Nanobody mutations against an archaeal nucleotidyltransferase domain

The binder covers an acidic helix bearing exposed hydrophobic side chains, a neighbouring strand edge and the loop between them. This surface belongs to a nucleotidyltransferase domain-containing protein from a Thermoproteota archaeon. All structures and binding effects here are model predictions, and experiments might show otherwise.

Target sequence: MEDIIKPLSSRKEVLFAFLFGSAARGEASSLSDVDIGVFLDPSLSEEDMLEVLMEIASQLKVGIKGDLVLLNKASPSLAFEVIRGRALVVRDERALKEFVHRTLKIYHDRRHYDLRWARRILSR

Starting nanobody sequence: DVQLVESGGGLVNPGGSLRLSCAASGRTFSDYAMGWFRQAPGKEREFVVAIYGSGIRPDAVSLEGRFTISRDNAKNTVYLQINSLRPEDTAVYYCASTPPGVVPLDVGADRYDYWGQGTLVTVSS

Predicted complex (target, then binder):
Amino acid sequence: MEDIIKPLSSRKEVLFAFLFGSAARGEASSLSDVDIGVFLDPSLSEEDMLEVLMEIASQLKVGIKGDLVLLNKASPSLAFEVIRGRALVVRDERALKEFVHRTLKIYHDRRHYDLRWARRILSR
Amino acid sequence: DVQLVESGGGLVNPGGSLRLSCAASGRTFSDYAMGWFRQAPGKEREFVVAIYGSGIRPDAVSLEGRFTISRDNAKNTVYLQINSLRPEDTAVYYCASTPPGVVPLDVGADRYDYWGQGTLVTVSS
């Protein structure tokens, strides 16, 4: 884990990062994928964000299977999966709290939207 | 949904050069990693090189520096420049892309969800 955490924690652009998926649930084997969600400084352009992710990936050791996934524009379902994982780096607690609040609010609003859809269909 | 179409393959003499193109249709390239793979007769598909974002990031074991990737975002096209061609470079060359916002940690073909049909490069012996 140190060889994964250090490349993430050494970069000021990384506001927080999570391990998620099967590795976060303790289901890891020697062949398990390592899925890492990374939230970057939102002042960066999307191109710069991808460049930072590529630089982080190059610092990780050869033979790690998995993905780095950008959280700044993650879908609600992906964001919800990520926050149920394990935090690896938290540089900016406020940014993390805002991400969590936004994710849970969107999930709640989506639930309300889904109920309105159902009521409309049934009233026809 | 991304559709990828390779072109530029053909028959070439040893020491020659080719530029392969991979035209993409669909969403913007800034969200995708694009890679080139090749498959020689009787061999498994092998990674050649990839480009991420706006910068070239050779995850390549670029074959002795003879392969160079570039892109033109205005045309949604990625290029593979192949120089100093040798008979062992004879293969079908494929371009491929990842899901948006995803940077693979390894170079396996299983990380790429979208593939072109391939373009054949033949280097005469």

Numbering runs sequentially along each chain, without an antibody scheme. Mutations always refer to the binder, and the current lead is the best design so far.

At the start, the binder's CDR2 loop lies against target Glu51 and Met54 on the helix. In CDR3, Gly101, Val103 and Leu105 make backbone hydrogen bonds to target Leu70, Leu68 and Gly66 respectively, running along the strand edge.

Round 1 introduces P104G and L105V in CDR3, and predicted affinity falls sharply relative to the starting design. Binder Pro104 only grazes the target, while Leu105 nestles among target Ala57, Leu60, Ile64 and Leu68. The variant has no reliable pose. Glycine may loosen the loop and valine may underfill the pocket, but the effects cannot be separated.

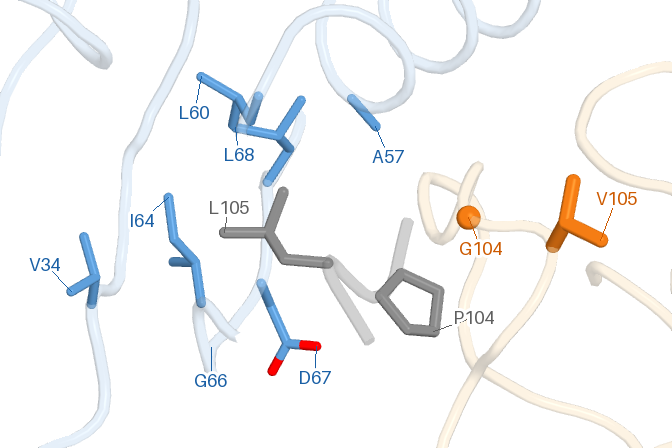
P104G and L105V overlaid on the earlier pose near target Leu60, Ile64 and Leu68, with old side chains gray, new ones orange and target residues blue. In every panel, a dashed line is a polar contact in that particular model; some don't hold up in repeat predictions, and the text doesn't count them.

Round 2, Y52T with G55D in CDR2, is a predicted regression from the current lead. Binder Tyr52 rests on target Met54, and Gly55 skims Glu51 and Met54. The variant cannot be placed with confidence, though an aspartate beside this acidic helix could plausibly be repelled.

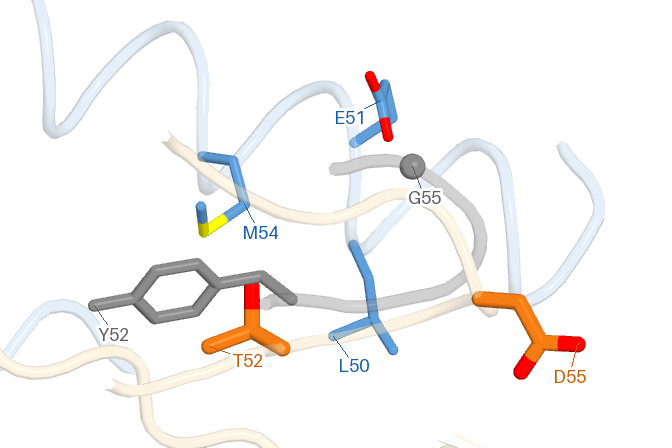
Y52T and G55D with target Leu50, Glu51 and Met54.

In round 3, R111Y in CDR3 likely makes the binder much looser. Binder Arg111 forms salt bridges with target Asp33 and Asp67, which neutral tyrosine cannot replace. No dependable pose emerges, and since this mutation stands alone, it suggests that the charge pairing is an anchor.

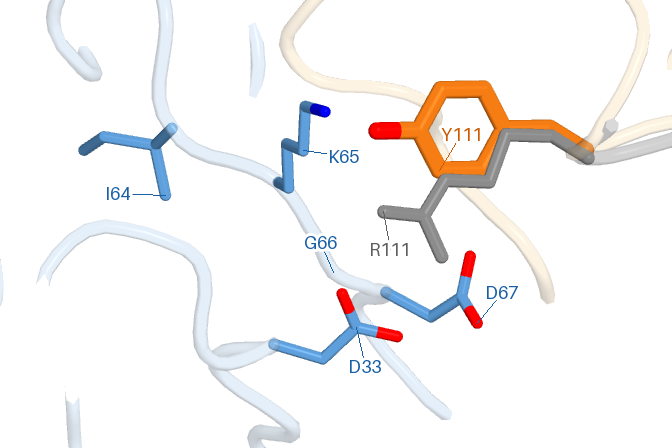
R111Y overlaid on the earlier pose near target Asp33 and Asp67.

Summed up briefly, the prediction for round 4, V103L with R111M in CDR3, is much worse. Binder Val103 sits against target Leu53 and Met54, where leucine might crowd it, but the new pose is uncertain. Losing the charge of binder Arg111 could alone explain the drop.

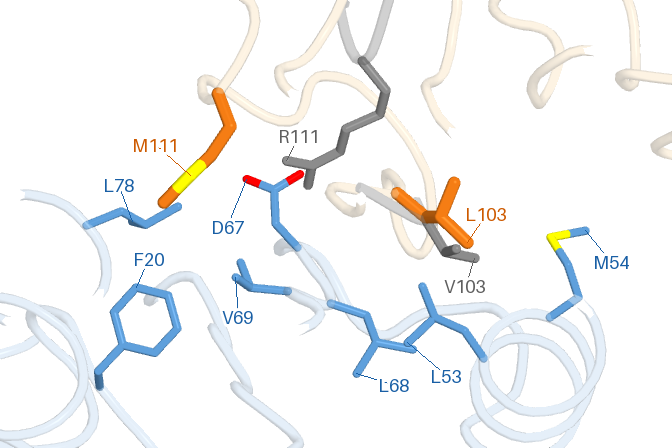
V103L and R111M with target Leu53, Met54, Asp67 and Leu68.

Following R57L in CDR2 in round 5, predicted affinity is maintained. Leucine leans on target Met54 just as binder Arg57 does, suggesting that this contact needs only a hydrocarbon surface. Binder Ser54 loses its hydrogen bond to target Glu51 at no evident net cost. The mutation is not kept.

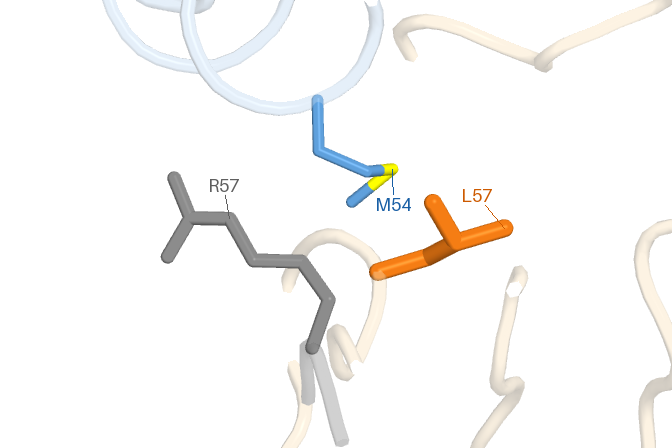
R57L beside target Met54, with the old binder overlaid on the new pose.

Round 6, G55R in CDR2, registers as a predicted improvement on the current lead. Where glycine hardly reaches the helix, arginine lies across target Met54 and forms a salt bridge with Glu55. Binder Ser54 also gains a backbone hydrogen bond to target Glu51. A long, positively tipped side chain seems to suit this mixed hydrophobic and acidic patch. G55R is carried forward.

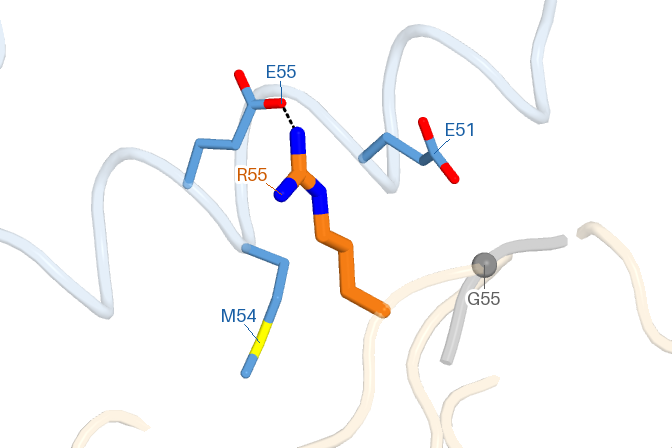
G55R with target Glu51, Met54 and Glu55.

The round 7 pair, V103W and R111I in CDR3, likely loosens binding greatly. Tryptophan may be too bulky for the space binder Val103 occupies by target Leu53 and Met54, and isoleucine cannot pair with target Asp33 and Asp67. With no trustworthy pose and Arg111 gone again, the tryptophan's own effect is unknown.

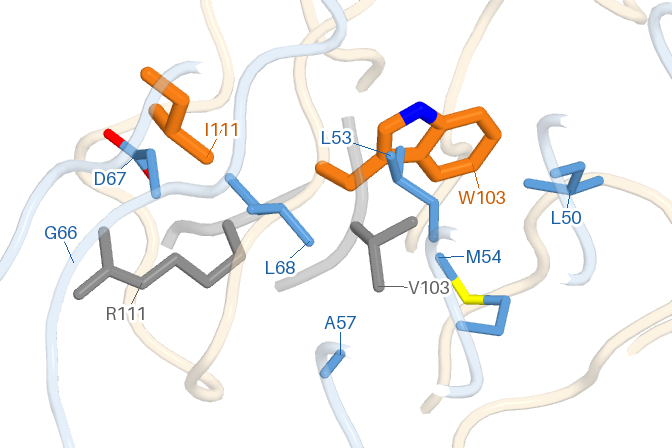
V103W and R111I with target Leu53, Met54, Asp67 and Leu68.

For round 8, Y52A with S54G in CDR2, the computed verdict is much better. Binder Ala52 keeps the tyrosine's contact with target Met54 and adds Leu50. Binder Gly54 gives up the serine's side-chain hydrogen bond to target Glu51 but retains the backbone one. Elsewhere, binder Asn73 hydrogen-bonds to target Glu47 and binder Leu105 reaches target Val34. Smaller side chains may let the loop settle closer to the helix, although neither mutation is tested alone. Both join the current lead.

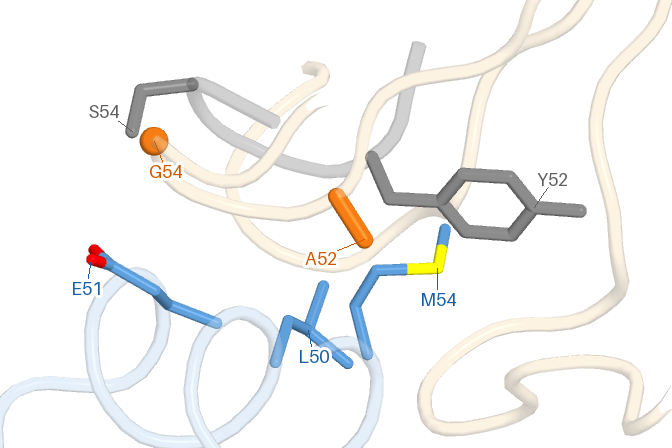
Y52A and S54G with target Leu50, Glu51 and Met54.

After I51L and G53N in CDR2 in round 9, predicted affinity decreases steeply. Binder Ile51 brushes target Met54, whereas leucine makes no steady contact. Binder Asn53 presses on target Glu51, which glycine scarcely touches. Meanwhile binder Ala52 loses target Leu50, Gly54 loses its bond to target Glu51, and Arg55 leaves target Met54. The pair appears to disturb the loop's close fit.

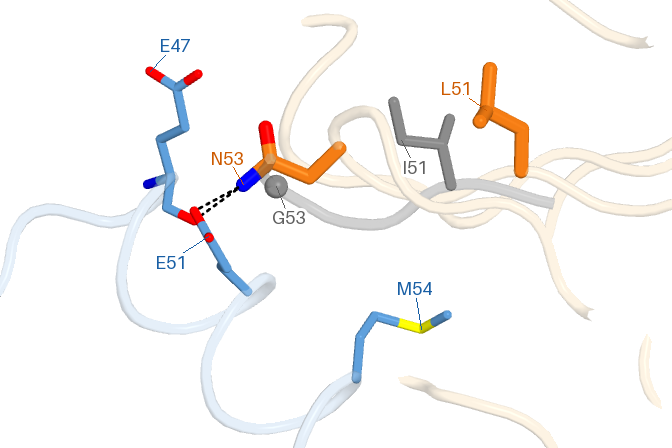
I51L and G53N with target Glu47, Glu51 and Met54.

Round 10, L105I with A109P in CDR3, brings no predicted change from the current lead. Binder Ile105 loses target Val34 and Ala57 but keeps Leu60, Ile64, Leu68 and the backbone bond to Gly66, so a hydrophobic residue of equal size seems adequate. Binder position 109 has no stable target contact as alanine or proline. Neither mutation is retained.

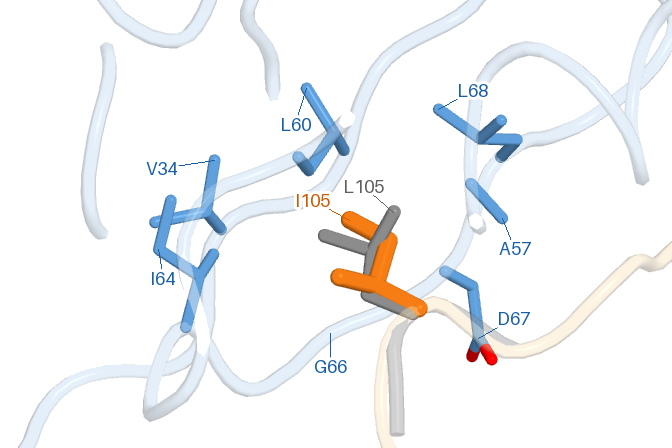
L105I with target Val34, Leu60, Ile64, Gly66 and Leu68.

In round 11, R57F in CDR2 and D106Y in CDR3 likely give a far looser binder. Binder Arg57 contacts target Met54, and Asp106 lightly touches the target loop at Gly63, Ile64 and Gly66. Either aromatic ring might fit poorly, but the variant's placement is too uncertain for contacts to explain the loss.

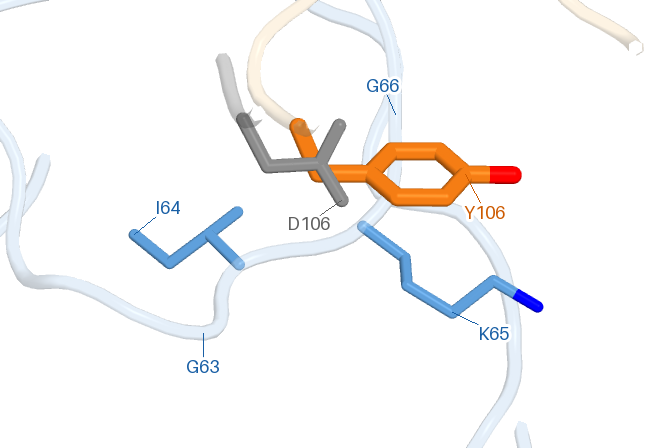
D106Y with target Gly63, Ile64, Lys65 and Gly66.

The short reading of round 12, A52L in CDR2 with L105N in CDR3, is much worse in prediction. No convincing pose is found. Leucine may disrupt the fit of binder Ala52 against target Leu50 and Met54, while polar asparagine is an unlikely match for the hydrophobic pocket around binder Leu105. Either could be responsible.

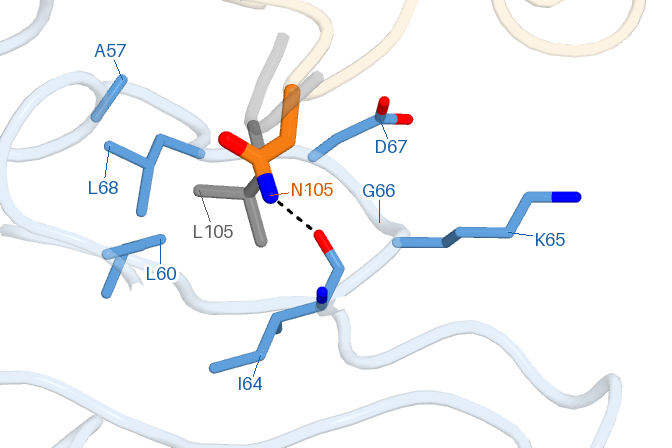
L105N with target Ala57, Leu60, Ile64 and Leu68.

With Y32R in CDR1 and G101Y in CDR3 in round 13, predicted affinity increases. Binder position 32 only grazes target Leu50, before and after. Binder Tyr101 preserves the backbone bond to target Leu70, packs against target Glu46, Leu70 and Lys73, and hydrogen-bonds to Glu46, while binder Asn73 loses its bond to target Glu47. The ring offers a plausible explanation, though the pair leaves the credit unresolved. Both mutations enter the current lead.

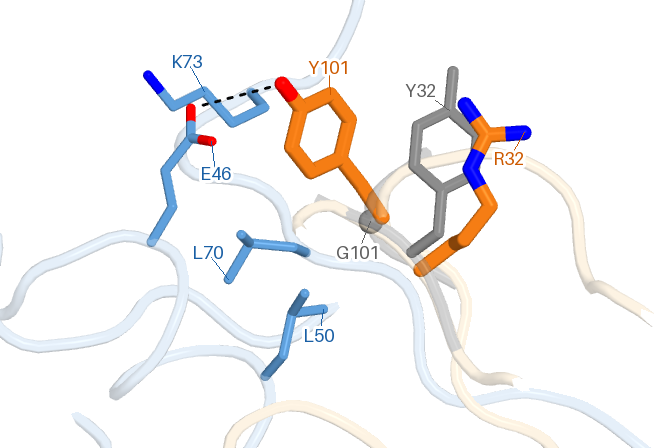
Y32R and G101Y with target Glu46, Leu50, Leu70 and Lys73.

Round 14, L105W with D106K in CDR3, is a computed step down from the current lead. Binder Trp105 reaches further than leucine, adding target Ile36, Ala57 and Val62 and a hydrogen bond to the Ile64 backbone. Binder Lys106, however, loses the aspartate's bond to the target Gly63 backbone and lies against the like-charged target Lys65. That cost, or strain from the large ring, may outweigh the extra packing.

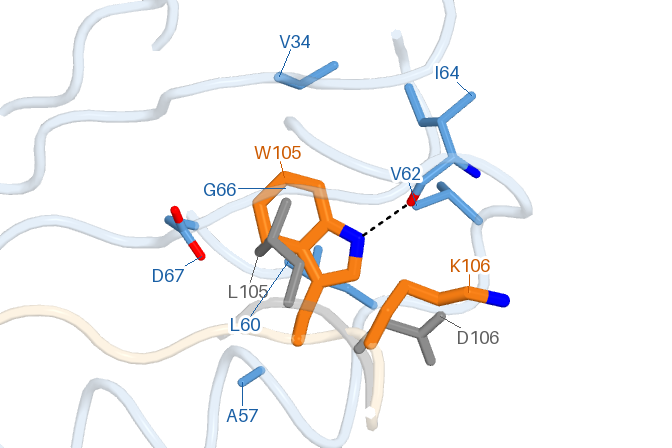
L105W and D106K with target Val34, Ala57, Leu60, Val62 and Ile64.

P104Q in CDR3, in round 15, likely weakens binding substantially. Glutamine, like proline, merely skirts target Ala57, Gly66 and Asp67, so direct contacts explain little. Further off, binder Gly54 loses its bond to target Glu51, and binder Arg111 shifts its packing from target Gly66 to Asp67. Proline's rigid ring probably holds CDR3 in shape for pairing with the strand.

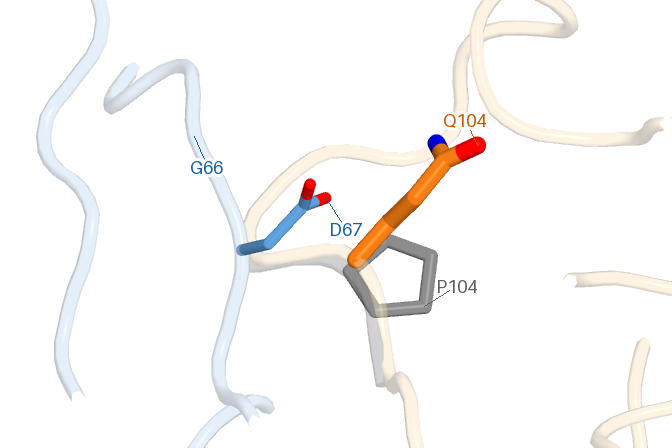
P104Q with target Gly66 and Asp67.

In a word, round 16, L105I with D110E in CDR3, is predicted to be neutral. Binder Ile105 again occupies the pocket without reaching target Val34. Binder Glu110 loses the salt bridge that Asp110 makes with target Lys65, while binder Asp106 moves against Lys65 and bonds to the target Gly66 backbone, perhaps compensating. The current lead stays.

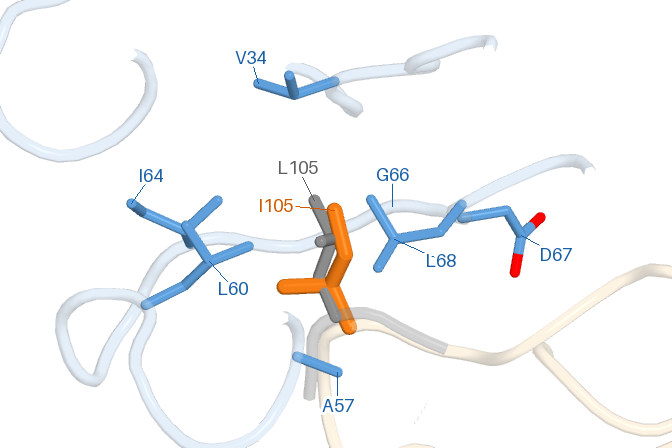
L105I with target Val34, Leu60, Ile64, Gly66 and Leu68.

Following D31N in CDR1 and Y101G in CDR3 in round 17, modelled affinity holds steady. Binder Gly101 gives up the tyrosine's side-chain contacts but keeps the backbone bond to target Leu70. Binder Asn31 packs against target Glu46, which the like-charged aspartate barely meets, and binder Asn73 regains its bond to target Glu47. These gains may offset the missing ring, or the ring may matter less than its contacts suggest. Neither mutation is adopted.

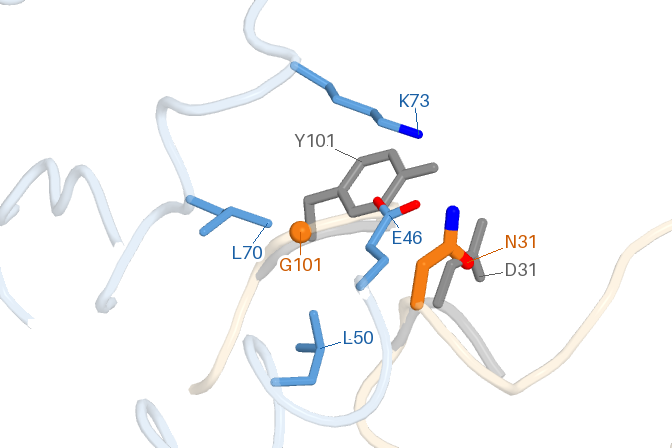
D31N and Y101G with target Glu46, Leu50, Leu70 and Lys73.

Round 18, P104E with R111Y in CDR3, is a large predicted regression from the current lead. Binder Tyr111 rests on target Gly66 and Asp67 without the arginine's salt bridges. Binder Glu104 makes as little contact as proline, while removing the rigid ring and placing negative charge near target Asp67. The result agrees with the single mutations at both positions.

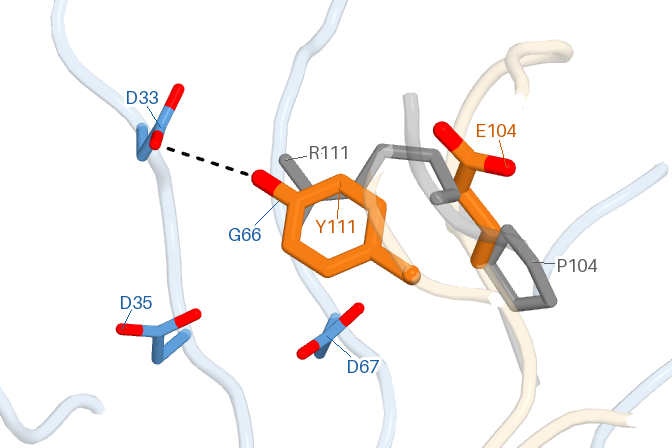
P104E and R111Y with target Asp33, Asp35, Gly66 and Asp67.

The best design overall comes from round 13 and carries Y32R, Y52A, S54G, G55R and G101Y. Its modelled interface is confident, and it is predicted to bind far better than the start.

Final nanobody sequence: DVQLVESGGGLVNPGGSLRLSCAASGRTFSDRAMGWFRQAPGKEREFVVAIAGGRIRPDAVSLEGRFTISRDNAKNTVYLQINSLRPEDTAVYYCASTPPYVVPLDVGADRYDYWGQGTLVTVSS

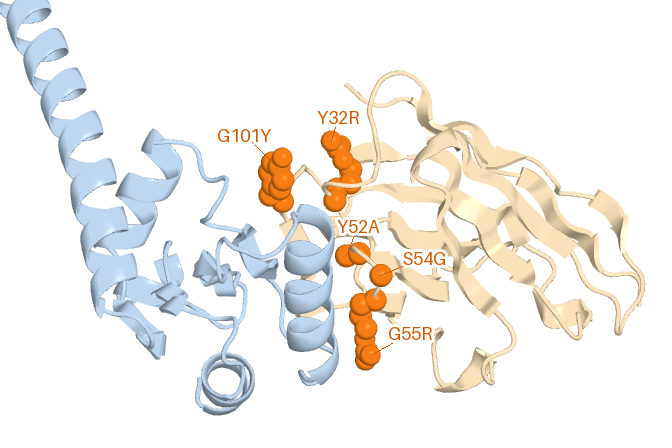
The whole final complex, with the target pale blue, the binder pale orange and side chains that differ from the start as orange spheres.

Along the target's strand, the predictions favor a CDR3 that pairs through its backbone with target Gly66, Leu68 and Leu70. They favor proline at binder position 104, apparently for shape, and arginine at 111 facing target Asp33 and Asp67. Every variant replacing either is predicted to bind far worse. Leucine or isoleucine at binder position 105 suits the pocket by target Leu60 and Leu68, whereas smaller, polar or bulkier replacements appear only in pairs that fare worse. Valine remains the supported choice at binder position 103, though its alternatives are never tested with Arg111 intact. Tyrosine at 101 adds contacts but appears dispensable when position 31 is asparagine.

Against the helix, the predictions favor a compact CDR2, with binder Ala52, Gly53 and Gly54 close to target Leu50, Glu51 and Met54, and binder Arg55 reaching over Met54 to target Glu55. Binder position 57 accepts arginine or leucine. With less certainty, because the evidence comes from paired mutations, they argue against bulk at binder positions 52 and 53, an acid at 55, and lysine or tyrosine in place of Asp106.